The binder covers a patch of strands and loops on a Sphingomonadaceae peptidase, where methionines, a tryptophan, a tyrosine and a proline lie among charged side chains. It is a 63-residue minibinder with two helices. All structures and outcomes here are computed from predictions of the interface, rather than measured.

Target sequence: MVELVHVPLLNVEASAGHGALAEMEAKSAQFGFDEKWLRRLTASKASSLSIIAVHGDSMEPTLHDGDEVMVDLGDGQSRLRDGIYVLRMDDMLSVKRIALEPQGKRASVLSDNPAYPSWRGLEKRTLNIVGRVLWFGRAL

Starting binder: MTEEERRRMITLYIIAEHAQEAVAKLEKKSGDFSEEEKKELKSIKKILKKLKKILQKILEKNQ

Each candidate adds mutations to the baseline, the best binder so far.

## Candidate 1: I10V, E17G

The binder's Ile10 rests against target Met89, Trp119 and Leu122, while its Glu17 forms a salt bridge with target Lys96 and touches Tyr116. Can both side chains be cut back?

The modelled interface deteriorates, and no reliable pose emerges. Lost nonpolar contact, a lost charge pair or glycine's tendency to loosen helices could each be responsible.

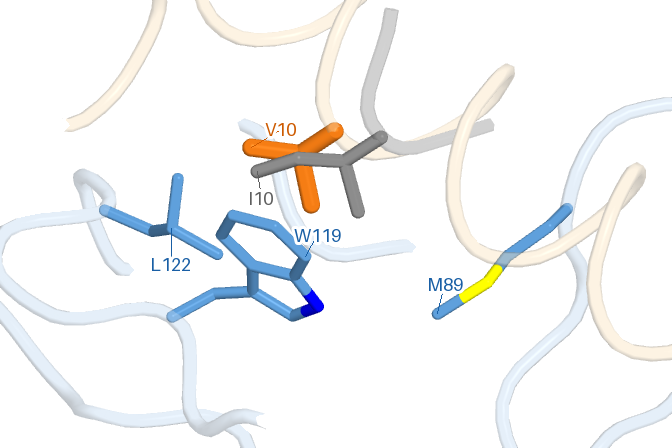
I10V, with the old side chain gray, the new one orange, and target Met89, Trp119 and Leu122 blue. Here and below, any dashes link polar atoms that lie close in one sampled model; the description keeps to bonds found in a majority of the models.

## Candidate 2: K25R, K49M

Binder Lys25 pairs with target Glu13, and binder Lys49 has no steady partner. What do arginine and methionine change?

The prediction hardly moves, so the baseline stays. Arg25 keeps the same charge and salt bridge, and binder Ile15 picks up target Asp90 without evident benefit.

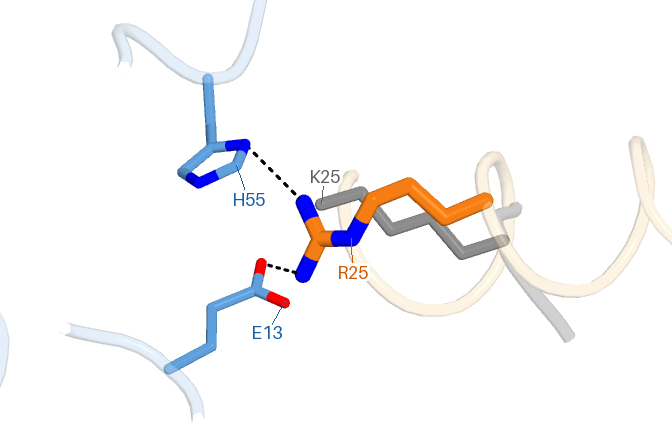
K25R beside target Glu13 and His55.

## Candidate 3: I10F, T11K, E21A

Binder Ile10 and Thr11 both touch target Met89. Binder Glu21 contacts target His55 and the Gly56 backbone, but lies near the similarly negative Asp65. What if the first two grow and the third loses its charge?

The result is about level, and nothing is kept. The pose is too uncertain to show whether gains and losses cancel.

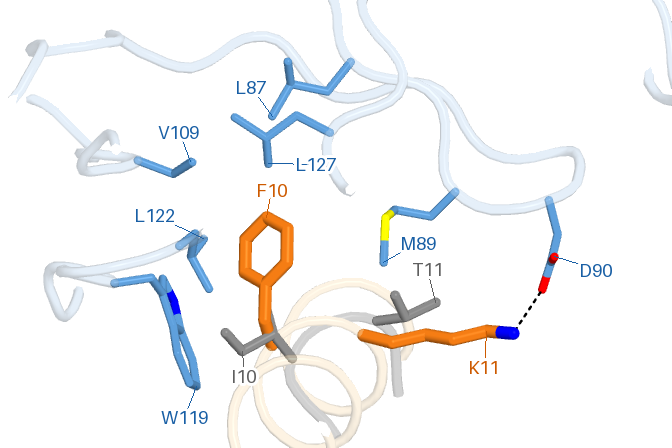
I10F and T11K among target residues including Met89, Asp90, Trp119 and Leu122.

## Candidate 4: I10Q, Q63E

Binder Ile10 occupies a nonpolar patch, while the terminal Gln63 only grazes target Ser118, Trp119 and Arg120. How do an amide and an acid fare there?

Together they are expected to hurt. The binder cannot be placed with confidence, though polar glutamine is plausibly a poor match for Ile10's oily surroundings.

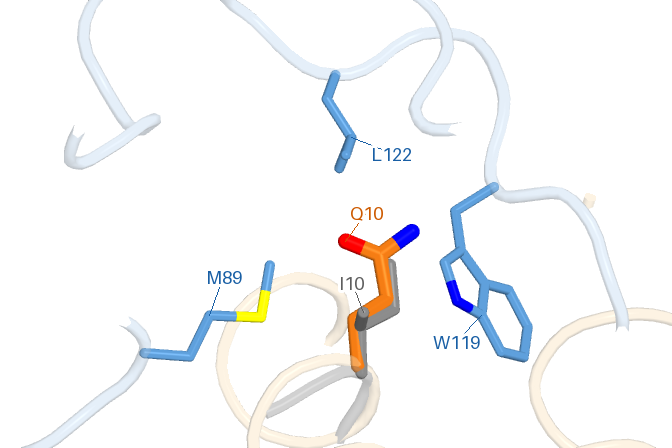
I10Q laid onto the baseline's pose, with target Met89, Trp119 and Leu122.

## Candidate 5: T11K, L59Y

Binder Thr11 touches target Met89, and binder Leu59 leans on target Trp119. Do larger side chains make a difference?

No clear one appears, and the starting design remains the baseline. With the pose unsettled, neither mutation can be judged separately.

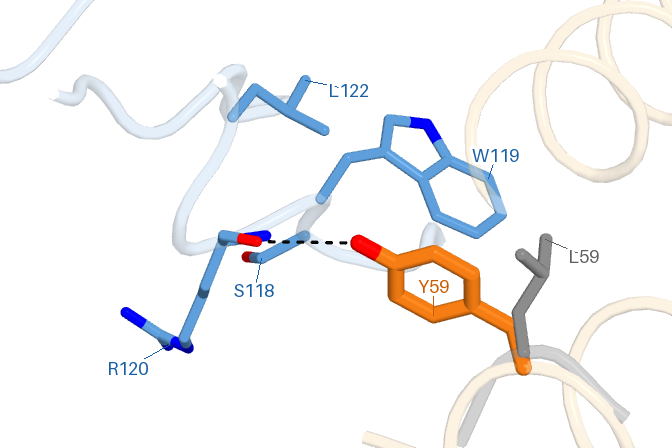
L59Y near target Ser118, Trp119, Arg120 and Leu122.

## Candidate 6: M9L, K53H, Q56N

Of these binder residues, only Gln56 on the second helix has a steady contact, with target Pro117. Can changing them matter?

The modelled interface improves, and all three enter the baseline. Asn56 still meets Pro117, Leu9 and His53 have no steady partners, and binder Ile14 gains target Trp119. A subtle shift in seating may explain it, but no single mutation can take credit.

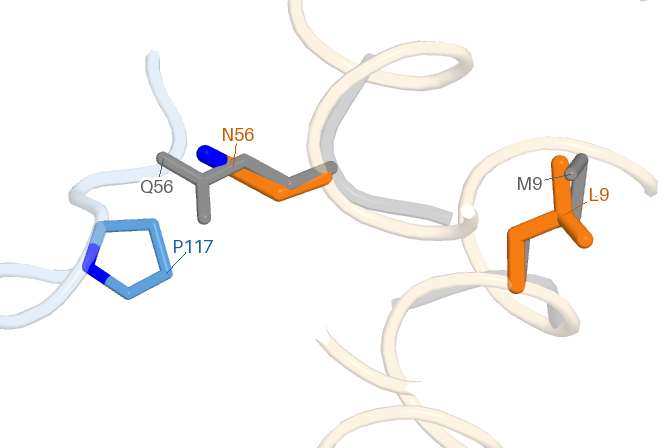
Q56N and M9L, with target Pro117.

## Candidate 7: A19I, K25R

Binder Ala19 makes no steady target contact, while Lys25 pairs with target Glu13 and hydrogen-bonds to His55. What happens when both get bulkier?

The pair is expected to help and is carried forward. Arg25 keeps Glu13 but drops His55, and binder Lys28 gains a salt bridge to target Asp65. Ile19 finds no partner, so the benefit may be indirect.

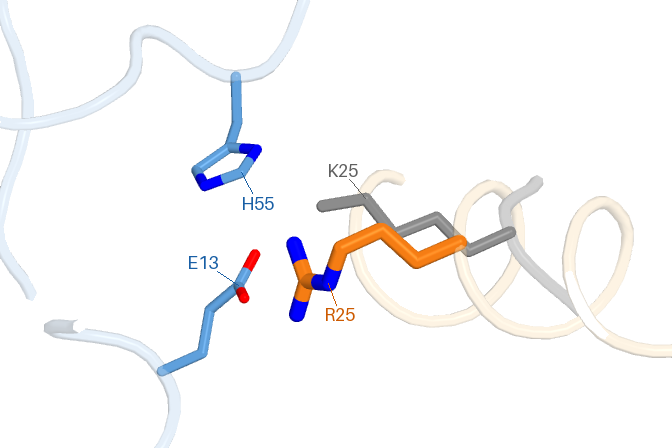
K25R with target Glu13 and His55.

## Candidate 8: E3D, K52M

Binder Glu3 pairs with target Arg106 close to the negative Glu123, and binder Lys52 just brushes target Tyr116. What do a shorter acid and a methionine bring?

The interface is predicted to be much the same, and neither is kept. Asp3 retains both the attraction and the repulsion, while Met52 makes no lasting contact.

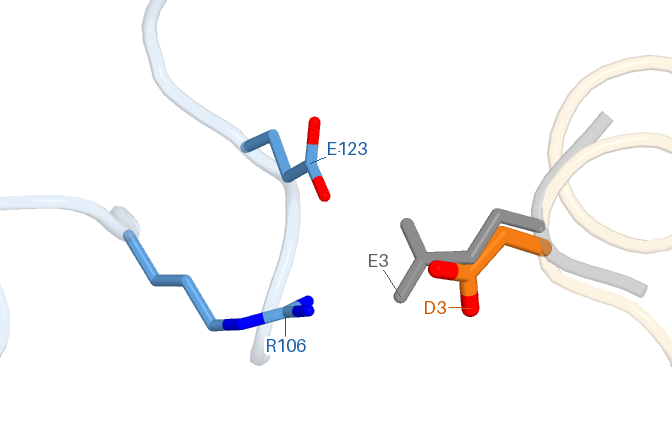
E3D near target Arg106 and Glu123.

## Candidate 9: K52M, L59Y

On the binder's second helix, Lys52 skims target Tyr116 and Leu59 touches target Trp119. How do these two familiar mutations behave together?

The modelled interface improves greatly, giving a new baseline. Met52 settles against Tyr116, while Tyr59 spans target Trp119, Arg120 and Leu122 and hydrogen-bonds to the Arg120 backbone. Binder Arg6 gives up its bond to that backbone, Ile10 loses target Met89 and Leu122, and binder Glu3 gains target Thr126.

Broader packing by the second helix probably outweighs the losses. Each mutation appeared earlier in a neutral candidate, so context seems to matter.

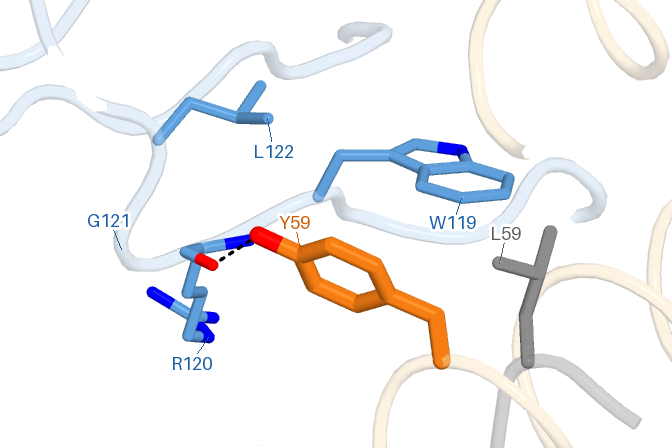
L59Y with target Trp119, Arg120, Gly121 and Leu122.

## Candidate 10: E3H, I14F

Binder Glu3 now engages target Arg106, Glu123 and Thr126, and binder Ile14 lies on target Met89 and Ser94. How do rings suit these sites?

They make little predicted difference, and the baseline stands. His3 loses the salt bridge but holds target Thr126 and touches Arg125, while Phe14 meets target Leu87, Met89 and Lys96. This looks like an even trade.

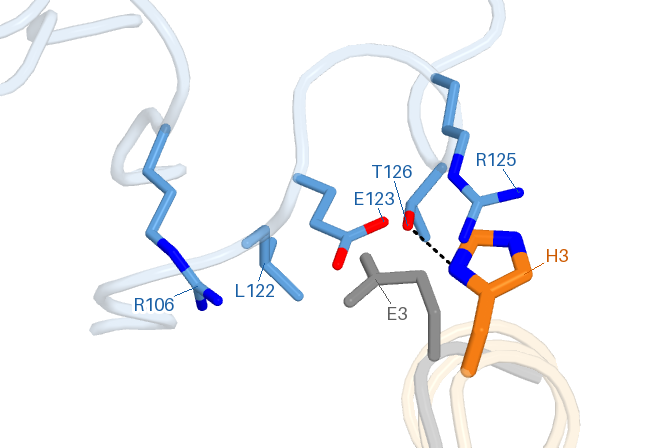
E3H among target Arg106, Glu123, Arg125 and Thr126.

## Candidate 11: E3D, E4K

Besides its salt bridge, binder Glu3 hydrogen-bonds to target Thr126 and the Glu123 backbone. Binder Glu4 has no steady partner. What follows from shortening one and reversing the other's charge?

This is expected to hurt. Asp3 switches to target Arg125 and loses both hydrogen bonds, and Lys4 remains unengaged. Aspartate was tolerated in candidate 8, before those bonds existed, so reach may matter more now.

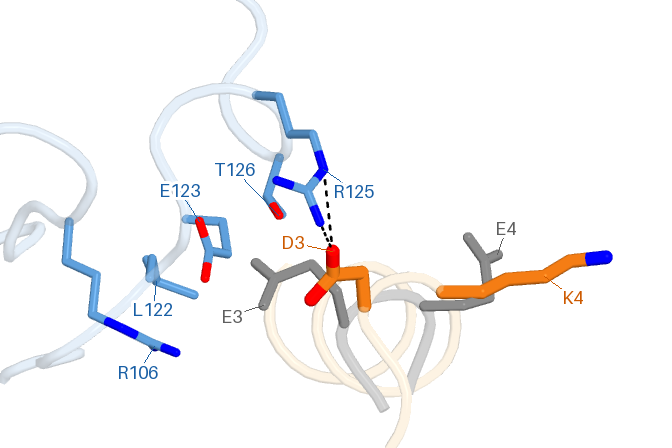
E3D and E4K with target Arg106, Glu123, Arg125 and Thr126.

## Candidate 12: E3Y, Y13F, Y59M

Binder Glu3 pairs with target Arg106, binder Tyr13 covers target Pro117 and Trp119, and binder Tyr59 bonds to the target's Arg120 backbone. What if one tyrosine arrives and two leave?

The modelled interface deteriorates sharply. Tyr3 contacts target Arg125 and Thr126 without a salt bridge, Phe13 keeps the ring's packing, and Met59 retains only Trp119. The losses at position 59 are a likely contributor, though they are not isolated.

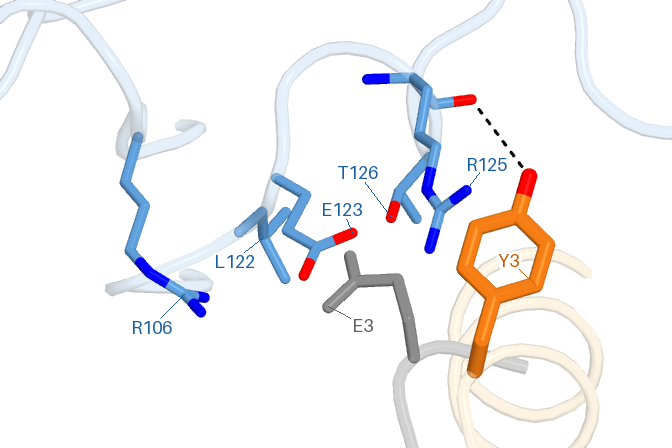
E3Y near target Arg106, Glu123, Arg125 and Thr126.

## Candidate 13: L9I, K49R

By now binder Leu9 touches target Trp119, and binder Lys49 touches target Tyr116. Are close chemical relatives interchangeable with them?

The swaps are expected to hurt badly. Both contacts survive and Arg49 adds a hydrogen bond to Tyr116, so local contacts do not explain it. Isoleucine, branched near the backbone, may disturb the first helix, where Glu3 loses its hydrogen bonds.

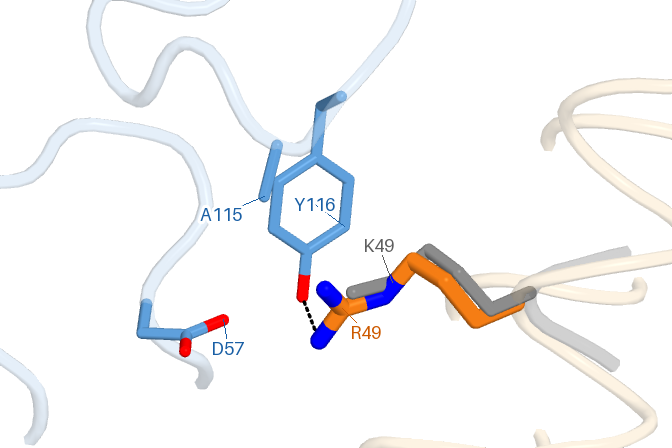
K49R with target Asp57, Ala115 and Tyr116.

## Candidate 14: T11I, Y13M, E17L

Binder Thr11 meets target Asp90, binder Tyr13 lies over target Pro117 and Trp119, and binder Glu17 bonds to target Ser58 and Lys96. Can nonpolar side chains take over?

The predicted interface becomes far worse, with no dependable pose. Leucine cannot replace the salt bridge and methionine lacks the flat ring, either of which could be costly.

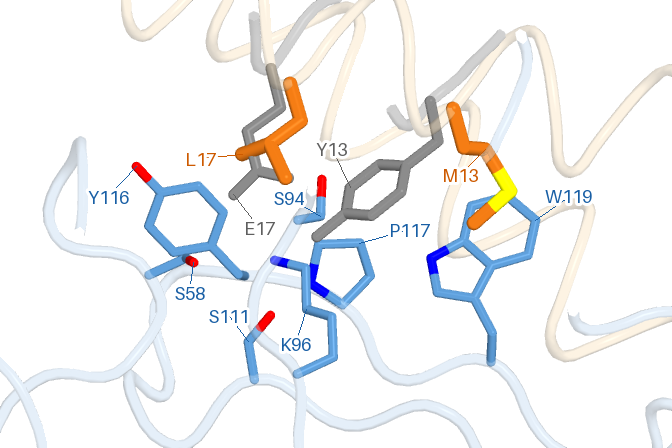
E17L and Y13M laid onto the baseline's pose, near target Ser58, Lys96, Pro117 and Trp119.

## Candidate 15: L9I, I10M

Binder Leu9 and Ile10 share target Trp119, and Ile10 also reaches target Val109. What does reshaping this nonpolar pair do?

The modelled interface deteriorates. Met10 adds target Met89 and Leu122, but binder Glu3 and Lys49 lose target Thr126 and Tyr116, respectively. L9I again accompanies a setback, making it a suspect without proving the case.

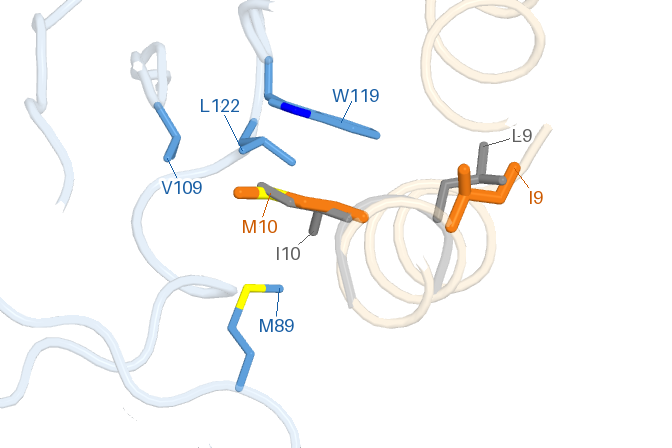
I10M and L9I with target Met89, Val109, Trp119 and Leu122.

## Candidate 16: I15A, K49M

Binder Ile15 sits against target Met92, and binder Lys49 against target Tyr116. What comes of trimming one and making the other uncharged?

These mutations are expected to help, and both are kept. Ala15 still touches Met92, now joined by binder Ile14, while Met49 covers target Ala115 and Tyr116. Met49 had no partner in candidate 2, so intervening changes may have brought it within reach.

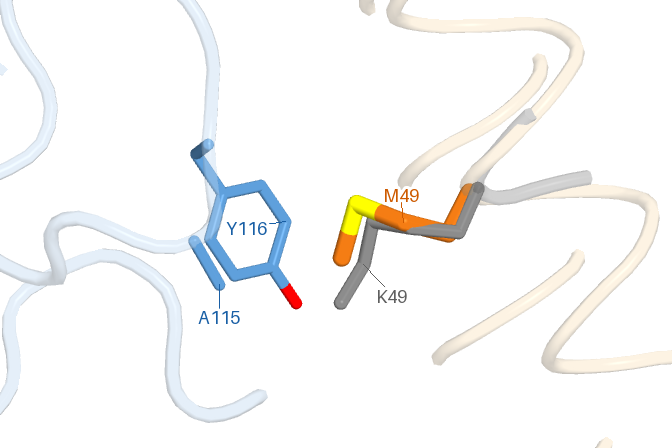
K49M beside target Ala115 and Tyr116.

## What this target asks of a binder

Candidate 16 is the best design overall, with a predicted interface far better than the starting one. It carries M9L, I15A, A19I, K25R, K49M, K52M, K53H, Q56N and L59Y.

Final binder: MTEEERRRLITLYIAAEHIQEAVARLEKKSGDFSEEEKKELKSIKKILMKLMHILNKIYEKNQ

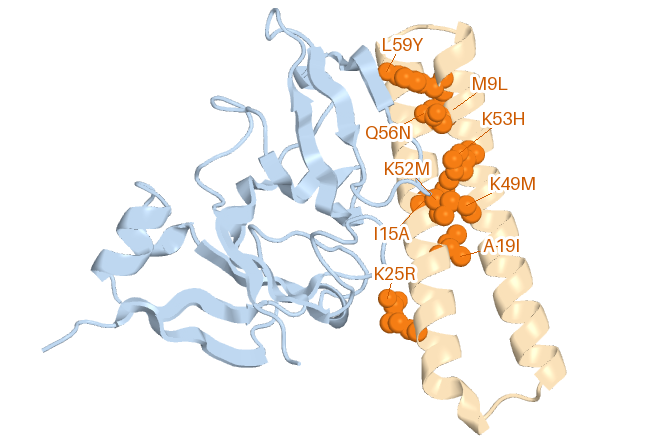
The final complex, with the target pale blue, the binder pale orange and the mutated side chains as orange spheres.

The predictions favor nonpolar and aromatic side chains around target Trp119, supplied by binder Leu9, Ile10, Tyr13 and Tyr59, with Ile14 and a small Ala15 against target Met92. On the second helix, they favor methionines at 49 and 52 against target Tyr116, while binder His53, Asn56 and Tyr59 combine packing with hydrogen bonds to the target's backbone. Polar support comes from long acids at binder positions 3 and 17, reaching target Thr126 and Lys96, and from binder Lys28 opposite target Asp65.

The models disfavor combinations that remove the binder's Glu17 or Tyr59, put isoleucine at position 9, or place valine, glutamine or methionine at 10. Because the mutations always came in groups, each of these preferences is an inference.